Substitutions in a minibinder against endoribonuclease YbeY

The target was endoribonuclease YbeY from Aquificota: MNRILINKELGDRSITKKFVKEAVEKILEHLNIDNVEISITLTDDSTIKEINRQWRGKDKPTDVLSFPIDEKPPKYRYRILGDVVISLPYAKKQAEEIGLPYREEIIRLLIHGILHLLGYDHERSEKEAQVMFSLQDEIFENIRSYFSRTTQT

The starting minibinder was: MSREEDIAEFRVYVRRLARQFKNIPPVAVFYRGDLLIAFFNAGGKLYPLAFDADGDPEQIYINAKDSLERLVRKAQ

A model of the two together, with the target as the first chain:
């Protein structure tokens, strides 16, 4: 059993905590990962911009940030993977630009952020990038098919 | 103790404190130089806190408790 902590500011009814929790559960299931804790924060451009400034010294918004930890504290049940922070308005604009449904863009960003928590990378080498993007695409198709089936019943 | 281990223990400690003080969970925790930076979402506002980790780890926990108590008072 995994522990999925979701921090969401109110005001976006299309991206619910239930939807995000279920998406993260399916991502972890696909990856055969169990007994982990992960934190997901759904926020705005100004918040993610400030976090990015403090972390990387870059004073501009982004779609997703990942803070890997991958440690099991003493006397704690879960291995803590880390934090994923997503800007909902950034993601919505990006989905419109690429022609992807908004909920599917959120799924894509969740997958991307979680793979970073697990140590996958797309900046160190072309081979590592191909592995990460190939896995990302595989998970994405599985997850979008799952949500398509459950919403039709 | 590694920095990742420090962050992991800090998060467990802060979660226990946050339940005590109106559930103010951390949004992100990371090192910047010798500072442990933690972001908290309280009342829909982002509150960054910085802790000097170049010392006794127990001092980080004491400082975190004091900072969270002030944050709770300020957010009310």
């Amino acid at each position: 059993m995994n522990r999925i902590l979701i921090n969401k500011e109110l005001g976006d009814r299309s991206i619910t905590k239930k939807f995000v929790k279920e998406a993260v559960e399916k991502i972890l299931e696909h990856l055969n990962i169990d007994n982990v804790e992960i934190s997901i924060t759904l926020t705005d451009d100004s918040t993610i911009k400030e976090i990015n400034r403090q972390w990387r010294g870059k004073d501009k918004p982004t779609d997703v940030l990942s803070f890997p930890i991958d440690e099991k504290p003493p006397k704690y049940r879960y291995r803590i993977l880390g934090d994923v922070v997503i800007s909902l308005p950034y993601a919505k604009k990006q989905a419109e630009e690429i022609g992807l449904p908004y909920r599917e863009e959120i799924i894509r960003l969740l997958i991307h952020g979680i793979l970073h928590l697990l140590g996958y990378d797309h900046e160190r080498s072309e081979k590592e990038a191909q592995v990460m993007f190939s896995l990302q695409d595989e998970i994405f198709e599985n997850i979008r098919s799952y949500f398509s089936r459950t919403t039709q019943t | 103790m590694s920095r990742e281990e420090d962050i992991a223990e800090f998060r467990v400690y802060v979660r226990r404190l946050a339940r005590q003080f109106k559930n103010i969970p951390p949004v992100a925790v990371f090192y910047r130089g010798d500072l442990l930076i933690a972001f908290f979402n309280a009342g829909g506002k982002l509150y960054p806190l910085a802790f000097d980790a170049d010392g006794d780890p127990e001092q980080i926990y004491i400082n975190a408790k004091d900072s969270l108590e002030r944050l709770v008072r300020k957010a009310q």

The structures and binding effects described here, however plausible, were computed and never measured.

The first variant put glutamine in place of the binder's Glu4, glutamate in place of Arg11, isoleucine in place of Val12 and arginine in place of Phe30. In the first helix, Glu4 had rested on target Glu71, Arg11 had formed a salt bridge with target Asp83, and Val12 had touched target Pro73 and Tyr76. Phe30, on the first strand, had lain against target Gln54, Trp55 and Phe67. The predicted change in binding was a decrease, and the complex could not be modelled reliably. Placing an acid opposite target Asp83 may have contributed, but the four effects could not be separated.

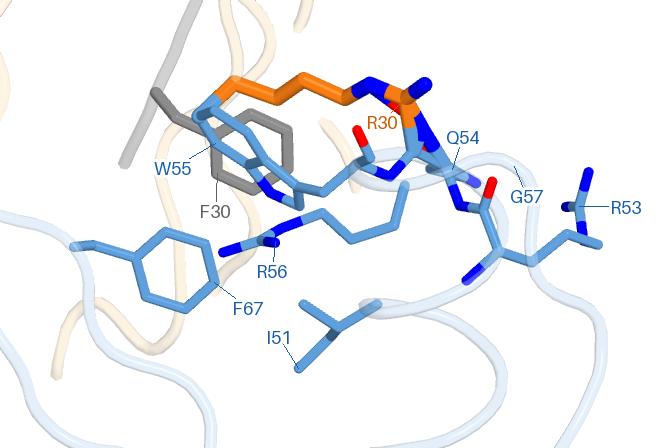
Arginine (orange) in place of binder Phe30 (gray), with target residues in blue, including Gln54, Trp55 and Phe67. In every panel, a dashed line is a polar contact in that particular model; the description keeps to bonds found in a majority of the models.

The next variant had glutamate in place of the binder's Tyr31, a first-strand residue with no lasting hold on the target. Binding was computed to suffer. No dependable arrangement of the two proteins emerged, and the contacts did not explain the loss.

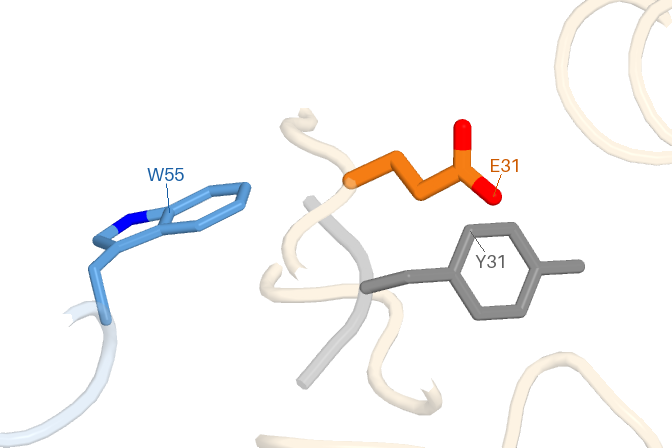
Glutamate in place of binder Tyr31, near target Trp55.

Again from the starting design, the binder received glutamine in place of Glu9, arginine in place of Phe30, leucine in place of Phe39 and lysine in place of Leu46. Glu9 had touched target Pro74, and Phe30 the patch around target Trp55. Phe39, on the second strand, had met target Glu50, Ile51 and Gln54, while Leu46, on the third, had met target Thr47 and Glu50. This variant was predicted to bind more loosely. Its position on the target was uncertain, although trading two nonpolar interface residues for charged ones was a plausible cost.

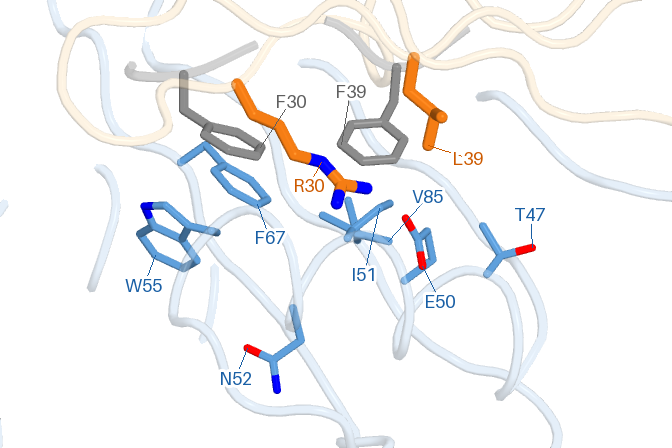
Arginine in place of binder Phe30 and leucine in place of Phe39, laid onto the earlier design's pose, near target Ile51, Trp55 and Phe67.

Valine was then tried in place of the binder's Pro26, which sat on the first strand and only grazed target Asn7 and Ser39. With it, the binder was expected to grip the target worse. The variant could not be placed with confidence, and such faint original contacts offered no explanation.

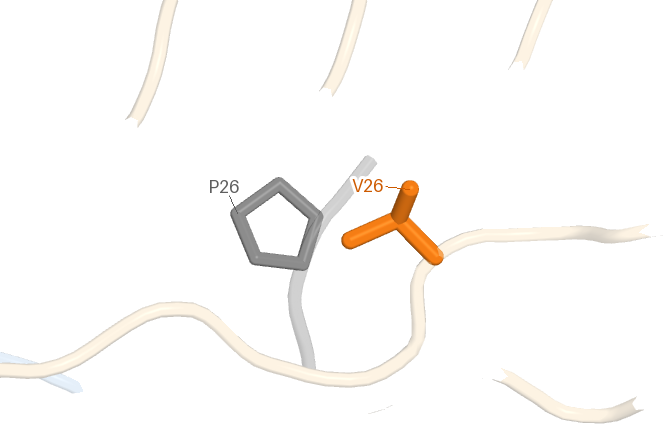
Valine in place of binder Pro26, with no target residue close enough to be drawn.

Another variant combined tyrosine in place of the binder's Ala8, glutamate in place of Arg15, glutamine in place of Arg19 and arginine in place of Asn41. Ala8 had rested on target Pro73, and Asn41 had brushed target Glu9. Both original arginines had sat near the like charge of target Arg3, and Arg15 had also made a salt bridge to target Glu37 and a hydrogen bond to target Tyr76. Predicted binding decreased, with no trustworthy model of the complex. Any relief of repulsion may have been outweighed by the charge reversal at position 15 or the added bulk at position 8. The starting sequence remained the working design.

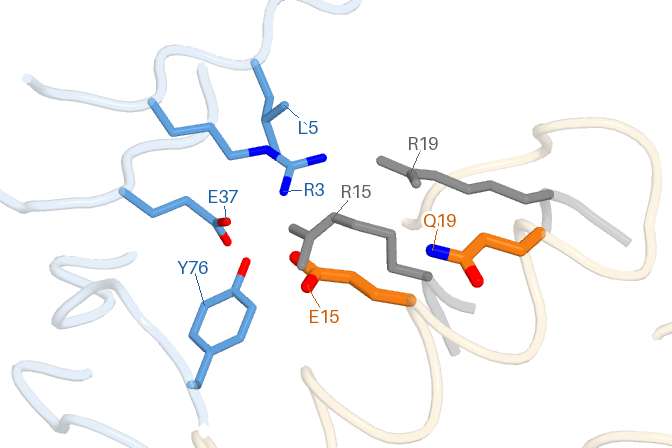
Glutamate in place of binder Arg15 and glutamine in place of Arg19, laid onto the earlier design's pose, with target Arg3, Leu5, Glu37 and Tyr76.

Next came tyrosine in place of the binder's Arg11, serine in place of Pro25, glutamate in place of Tyr31 and lysine in place of Arg32. Arg11 had paired with target Asp83, Pro25 had grazed target Asn7, Tyr31 had lacked a steady partner, and Arg32 had leaned on and hydrogen-bonded to target Gln54. The set was computed to help binding, and it became the working design.

Tyr11 lay against target Ile69, Ile80 and Asp83 and hydrogen-bonded to the aspartate. A ring with a polar tip probably suited this partly greasy, partly acidic surface. Ser25 settled against target Asn7, Glu31 brushed target Trp55, and Lys32 bonded to the backbone of target Gln54. Elsewhere, binder Arg15 exchanged its salt bridge with target Glu37 for a hydrogen bond to target Ser39, and binder Ile7 drew away from target Ile69. No single substitution could be credited, and Glu31 was carried forward despite having been unfavorable alone.

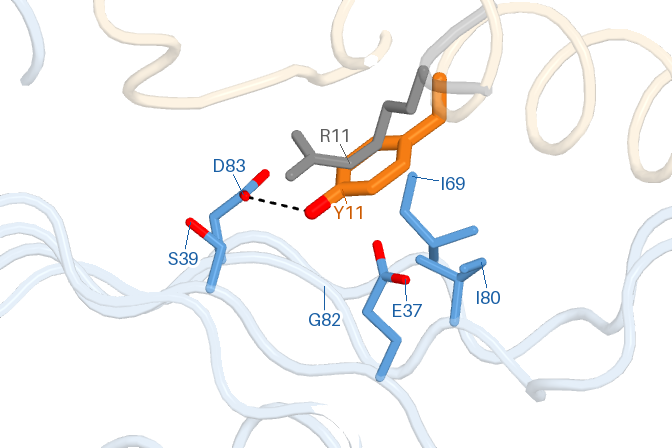
Tyrosine in place of binder Arg11, with target Glu37, Ser39, Ile69, Ile80 and Asp83.

That design was given glutamine in place of Glu4, leucine in place of Tyr11, alanine in place of Val12 and glycine in place of Pro26. Glu4 had skimmed target Glu71, Tyr11 had held the contacts just described, Val12 had touched target Tyr76 and Ile80, and Pro26 had made a backbone hydrogen bond to target Asn7. The binder was predicted to grip far worse, and no reliable complex was obtained. Smaller side chains on the helix and a more flexible strand could both have contributed.

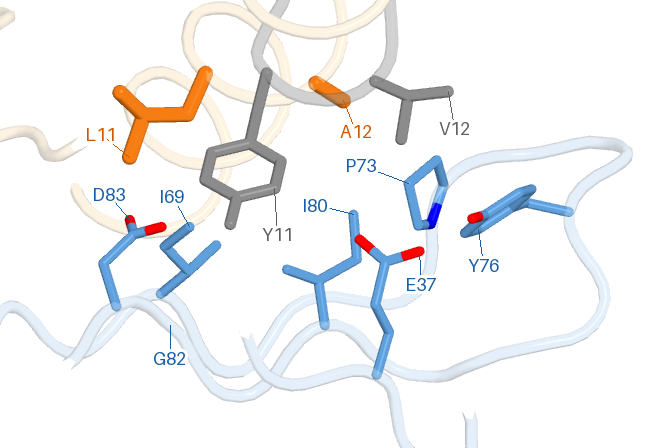
Leucine in place of binder Tyr11 and alanine in place of Val12, near target Ile69, Tyr76, Ile80 and Asp83.

A single substitution followed, leucine in place of the binder's Ile7, a first-helix residue that now scarcely reached target Ile69. The predicted change in binding was a large increase, and Leu7 was kept. The leucine nestled against target Ile69, while binder Tyr11 moved its hydrogen bond from target Asp83 to target Glu37. Binder Met1 and Val12 lost contact with target Pro74 and Ile80, respectively. Since leucine and isoleucine have the same atoms and differ in branching, the gain probably came from shape.

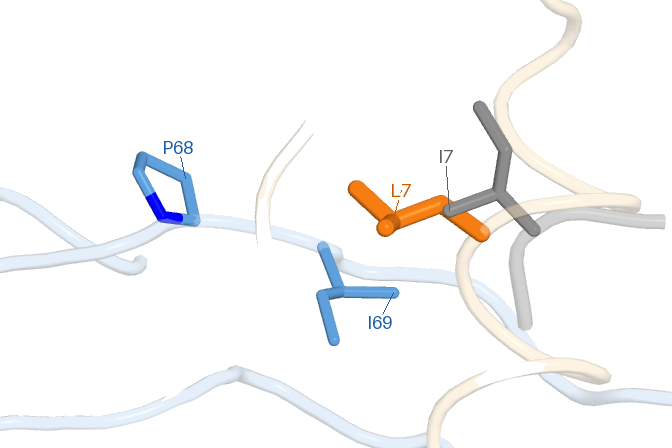
Leucine in place of binder Ile7, beside target Pro68 and Ile69.

Glycine was then put in place of the binder's Phe30, whose ring had lain on target Trp55 and Phe67. Binding was computed to benefit, and the substitution joined the working design. Gly30 itself hardly touched target Trp55, but binder Lys32, Ile37 and Phe39 all gained contact with that tryptophan. Removing the ring apparently let its neighbors close in. Arginine, tried here earlier among other substitutions, would have left no such room.

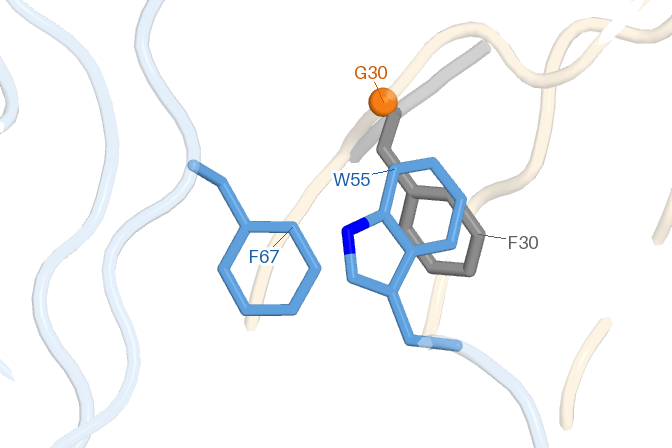
Glycine in place of binder Phe30, with target Trp55 and Phe67.

The next variant had leucine in place of the binder's Val27, a first-strand residue resting on target Thr41 and Val85. It was predicted to bind about as tightly as the working design and was not adopted. Leu27 stayed on target Thr41, with a backbone hydrogen bond to it, and reached target Glu9 instead of Val85. This seemed to be an even trade.

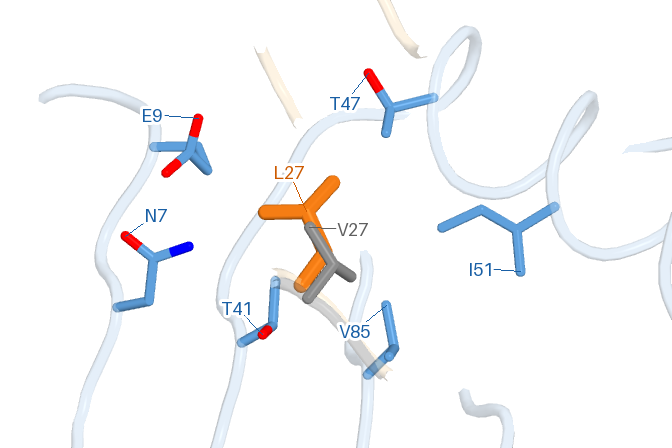
Leucine in place of binder Val27, with target Glu9, Thr41 and Val85.

Leucine in place of the binder's Val27 was then paired with valine in place of Ile37, a second-strand residue touching target Trp55. With both, the binder was expected to grip about the same, and neither was kept. Leu27 behaved as before, and Val37 still reached the tryptophan, suggesting that a slightly shorter nonpolar side chain sufficed. Binder Glu4 gained contact with target Glu71, while binder Leu46 lost target Thr47.

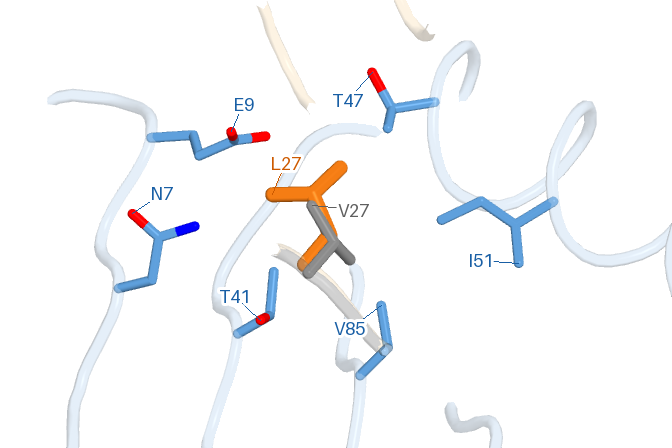
Leucine in place of binder Val27 in the paired variant, near target Glu9, Thr41, Thr47 and Val85.

Another pair put glutamine in place of the binder's Val29 and tyrosine in place of Leu46. Val29 had made a backbone hydrogen bond to target Asp83, and Leu46 had fitted against target Thr47, Glu50 and Ile51. Predicted binding showed a large decrease. Gln29 preserved the backbone bond, and Tyr46 retained target Glu50 and Ile51 but lost Thr47. That small difference did not account for so large a drop. The ring may have fitted the target helix poorly, or glutamine may have supported the strand less well than valine.

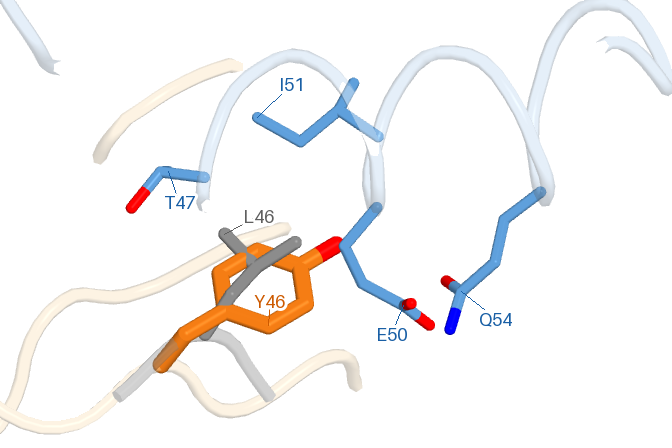
Tyrosine in place of binder Leu46, with target Thr47, Glu50, Ile51 and Gln54.

Asparagine was next tried in place of the binder's Ala8, whose methyl group had sat against Glu71 and Pro73 in a target loop. This was computed to hurt binding badly. Asn8 made only glancing contact with target Ile69, Asp70 and Ile80. Farther along the helix, binder Glu9 lost target Pro74 and binder Val12 lost target Tyr76. The larger, polar side chain probably kept the helix and loop from lying close together.

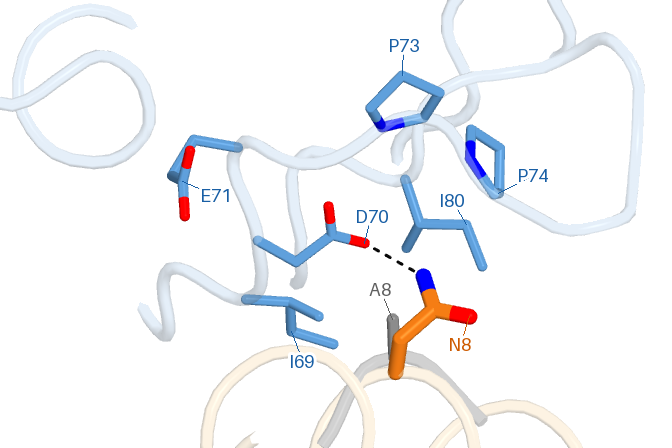
Asparagine in place of binder Ala8, with target Ile69, Asp70, Glu71, Pro73, Pro74 and Ile80.

The binder then received lysine in place of Glu4 and valine in place of Pro26. Both old residues had made only light contact, Glu4 with target Glu71 and Pro26 with target Asn7 and Thr41. The variant was predicted to bind more tightly and became the working design. Lys4 lay against target Glu71, whereas Val26 touched its neighbors as lightly as proline had. Replacing a like charge with an opposite one was the likelier reason, particularly as Val26 alone had been unfavorable in the starting design. Lys4 was never tested alone, however, and the rest of the binder had changed since then.

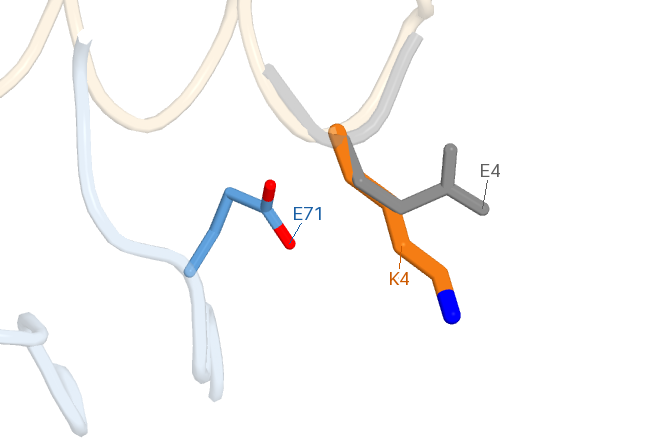
Lysine in place of binder Glu4, beside target Glu71.

Glutamine in place of the binder's Glu5 was combined with leucine in place of Val27. Glu5 had grazed target Glu71, and Val27 had touched target Thr41 and Val85, with a backbone hydrogen bond to the threonine. The predicted grip was about the same, so the working design stood. Gln5 reached target Pro74, and Leu27 again exchanged target Val85 for target Glu9. Binder Lys32, Ile37 and Phe39 lost interactions with target Trp55, which may have offset any gain.

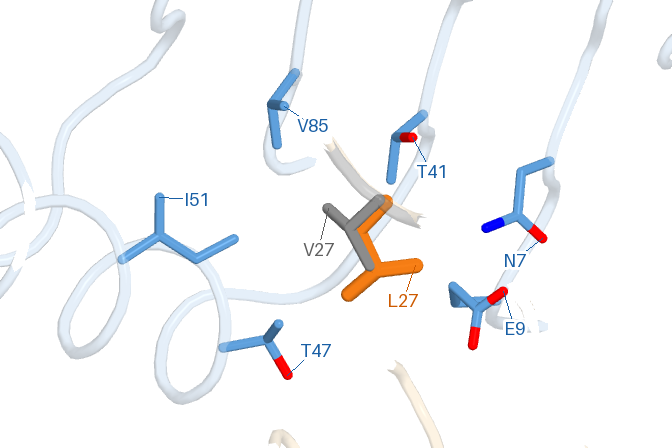
Leucine in place of binder Val27, with target Asn7, Glu9, Thr41 and Val85.

Leucine in place of the binder's Val27 was also tried alone on this working design, where the valine had the same hold on target Thr41 and Val85. Essentially no change in binding was predicted, and valine stayed. Leu27 repeated its earlier contacts, binder Ser25 gained a hydrogen bond to target Glu9, and binder Lys32 lost one to the backbone of target Trp55. The position appeared to accept either aliphatic residue.

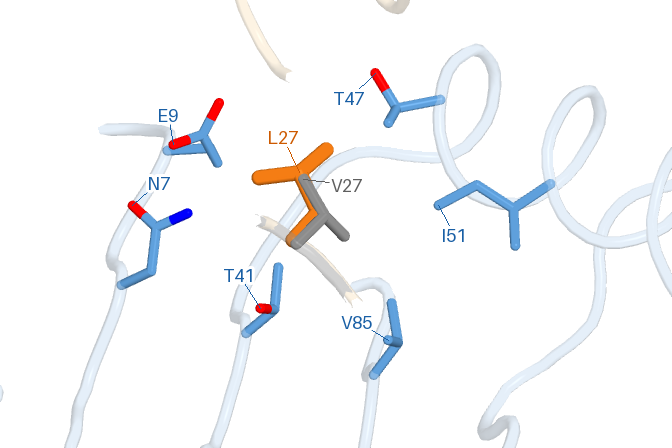
Leucine in place of binder Val27, near target Glu9, Thr41, Ile51 and Val85.

Arginine was then put in place of the binder's Lys65, a second-helix residue with no persistent target contact. It was computed neither to help nor to hurt appreciably, and was not kept. Arg65 also found no steady partner, which probably explained the indifference.

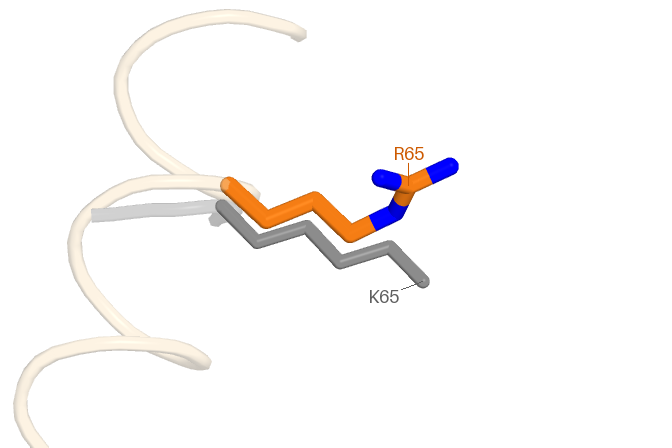
Arginine in place of binder Lys65, with no target residue near enough to be drawn.

In the same binder helix, leucine was tried in place of Tyr61, which likewise had no regular contact with the target. The variant was predicted to bind much like the working design and was set aside. Leu61 made no lasting contact either, suggesting that this position contributed little to recognition.

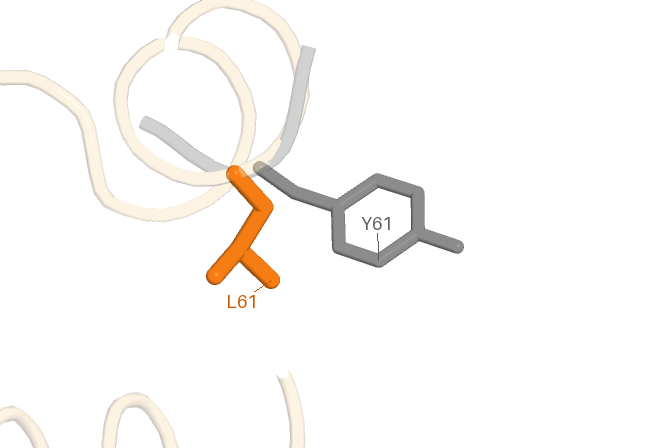
Leucine in place of binder Tyr61, with no target residue close enough to appear.

A further variant put leucine in place of the binder's Ala8, glutamate in place of Arg15, tryptophan in place of Val27 and methionine in place of Ala28. Ala8 had rested on target Glu71 and Pro73, Val27 on target Thr41 and Val85, and Ala28 on target Phe67 and Asp83. Arg15 had hydrogen-bonded to target Ser39 and by now formed a salt bridge with target Asp83. With these substitutions, the binder was expected to grip far worse, and it could not be positioned reliably. Crowding at closely fitted sites and an acid near target Asp83 were plausible causes, though neither was isolated.

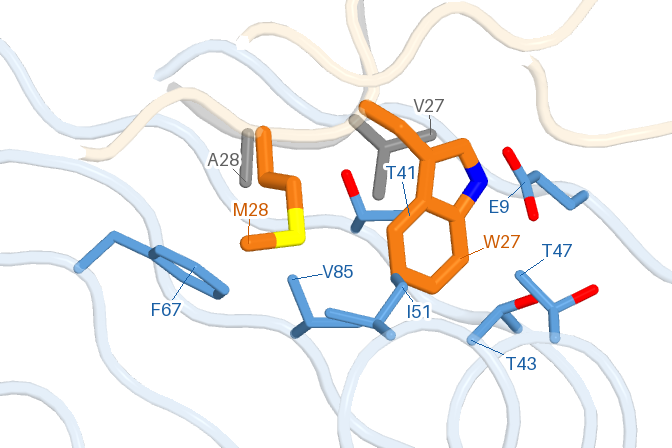
Tryptophan in place of binder Val27 and methionine in place of Ala28, laid onto the earlier design's pose, near target Thr41, Phe67 and Val85.

The best design overall was the one that had gained Lys4 and Val26 on top of Leu7, Tyr11, Ser25, Gly30, Glu31 and Lys32. It was predicted to bind far better than the starting design, and its interface was modelled with confidence.

Its sequence was: MSRKEDLAEFYVYVRRLARQFKNISVVAVGEKGDLLIAFFNAGGKLYPLAFDADGDPEQIYINAKDSLERLVRKAQ

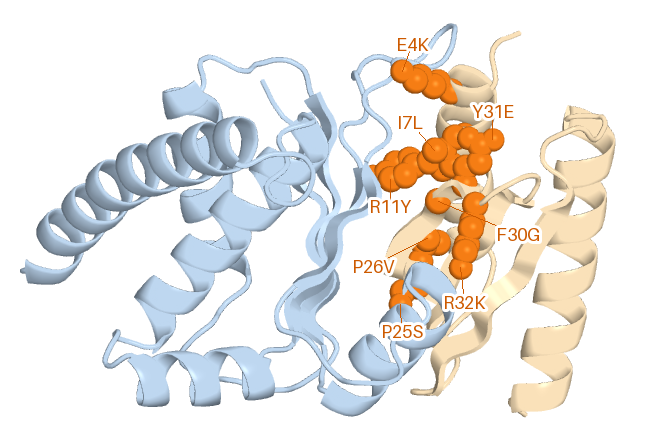
The whole final complex, with the target pale blue, the binder pale orange and side chains that differ from the start as orange spheres.

Along the binder's first helix, the predictions favored a close fit to the target loop running from Ile69 to Ile80. The clearest evidence supported leucine at position 7, against target Ile69, and a small alanine at position 8, against target Glu71 and Pro73. Lysine at position 4, opposite target Glu71, and tyrosine at position 11, spanning target Ile69, Ile80 and Glu37, were favored only as members of groups. The best design also retained Val12 on target Tyr76 and a positive Arg15 engaging target Ser39 and Asp83.

Along the binder's strands, the favored design kept backbone hydrogen bonds from positions 27 and 29 to target Thr41 and Asp83, with valine or leucine serving at 27 and alanine retained at 28. Glycine at 30 appeared to let binder Lys32, Ile37 and Phe39 gather around target Trp55, while the nonpolar Phe39 and Leu46 covered the target helix around Ile51. The predictions disfavored asparagine at position 8, along with combinations that placed acids at 11 or 15, shrank 11 and 12, put bulky residues at 27 and 28, introduced arginine at 30, or replaced Leu46 with lysine or tyrosine. The substitutions tried in the binder's second helix brought no predicted gain.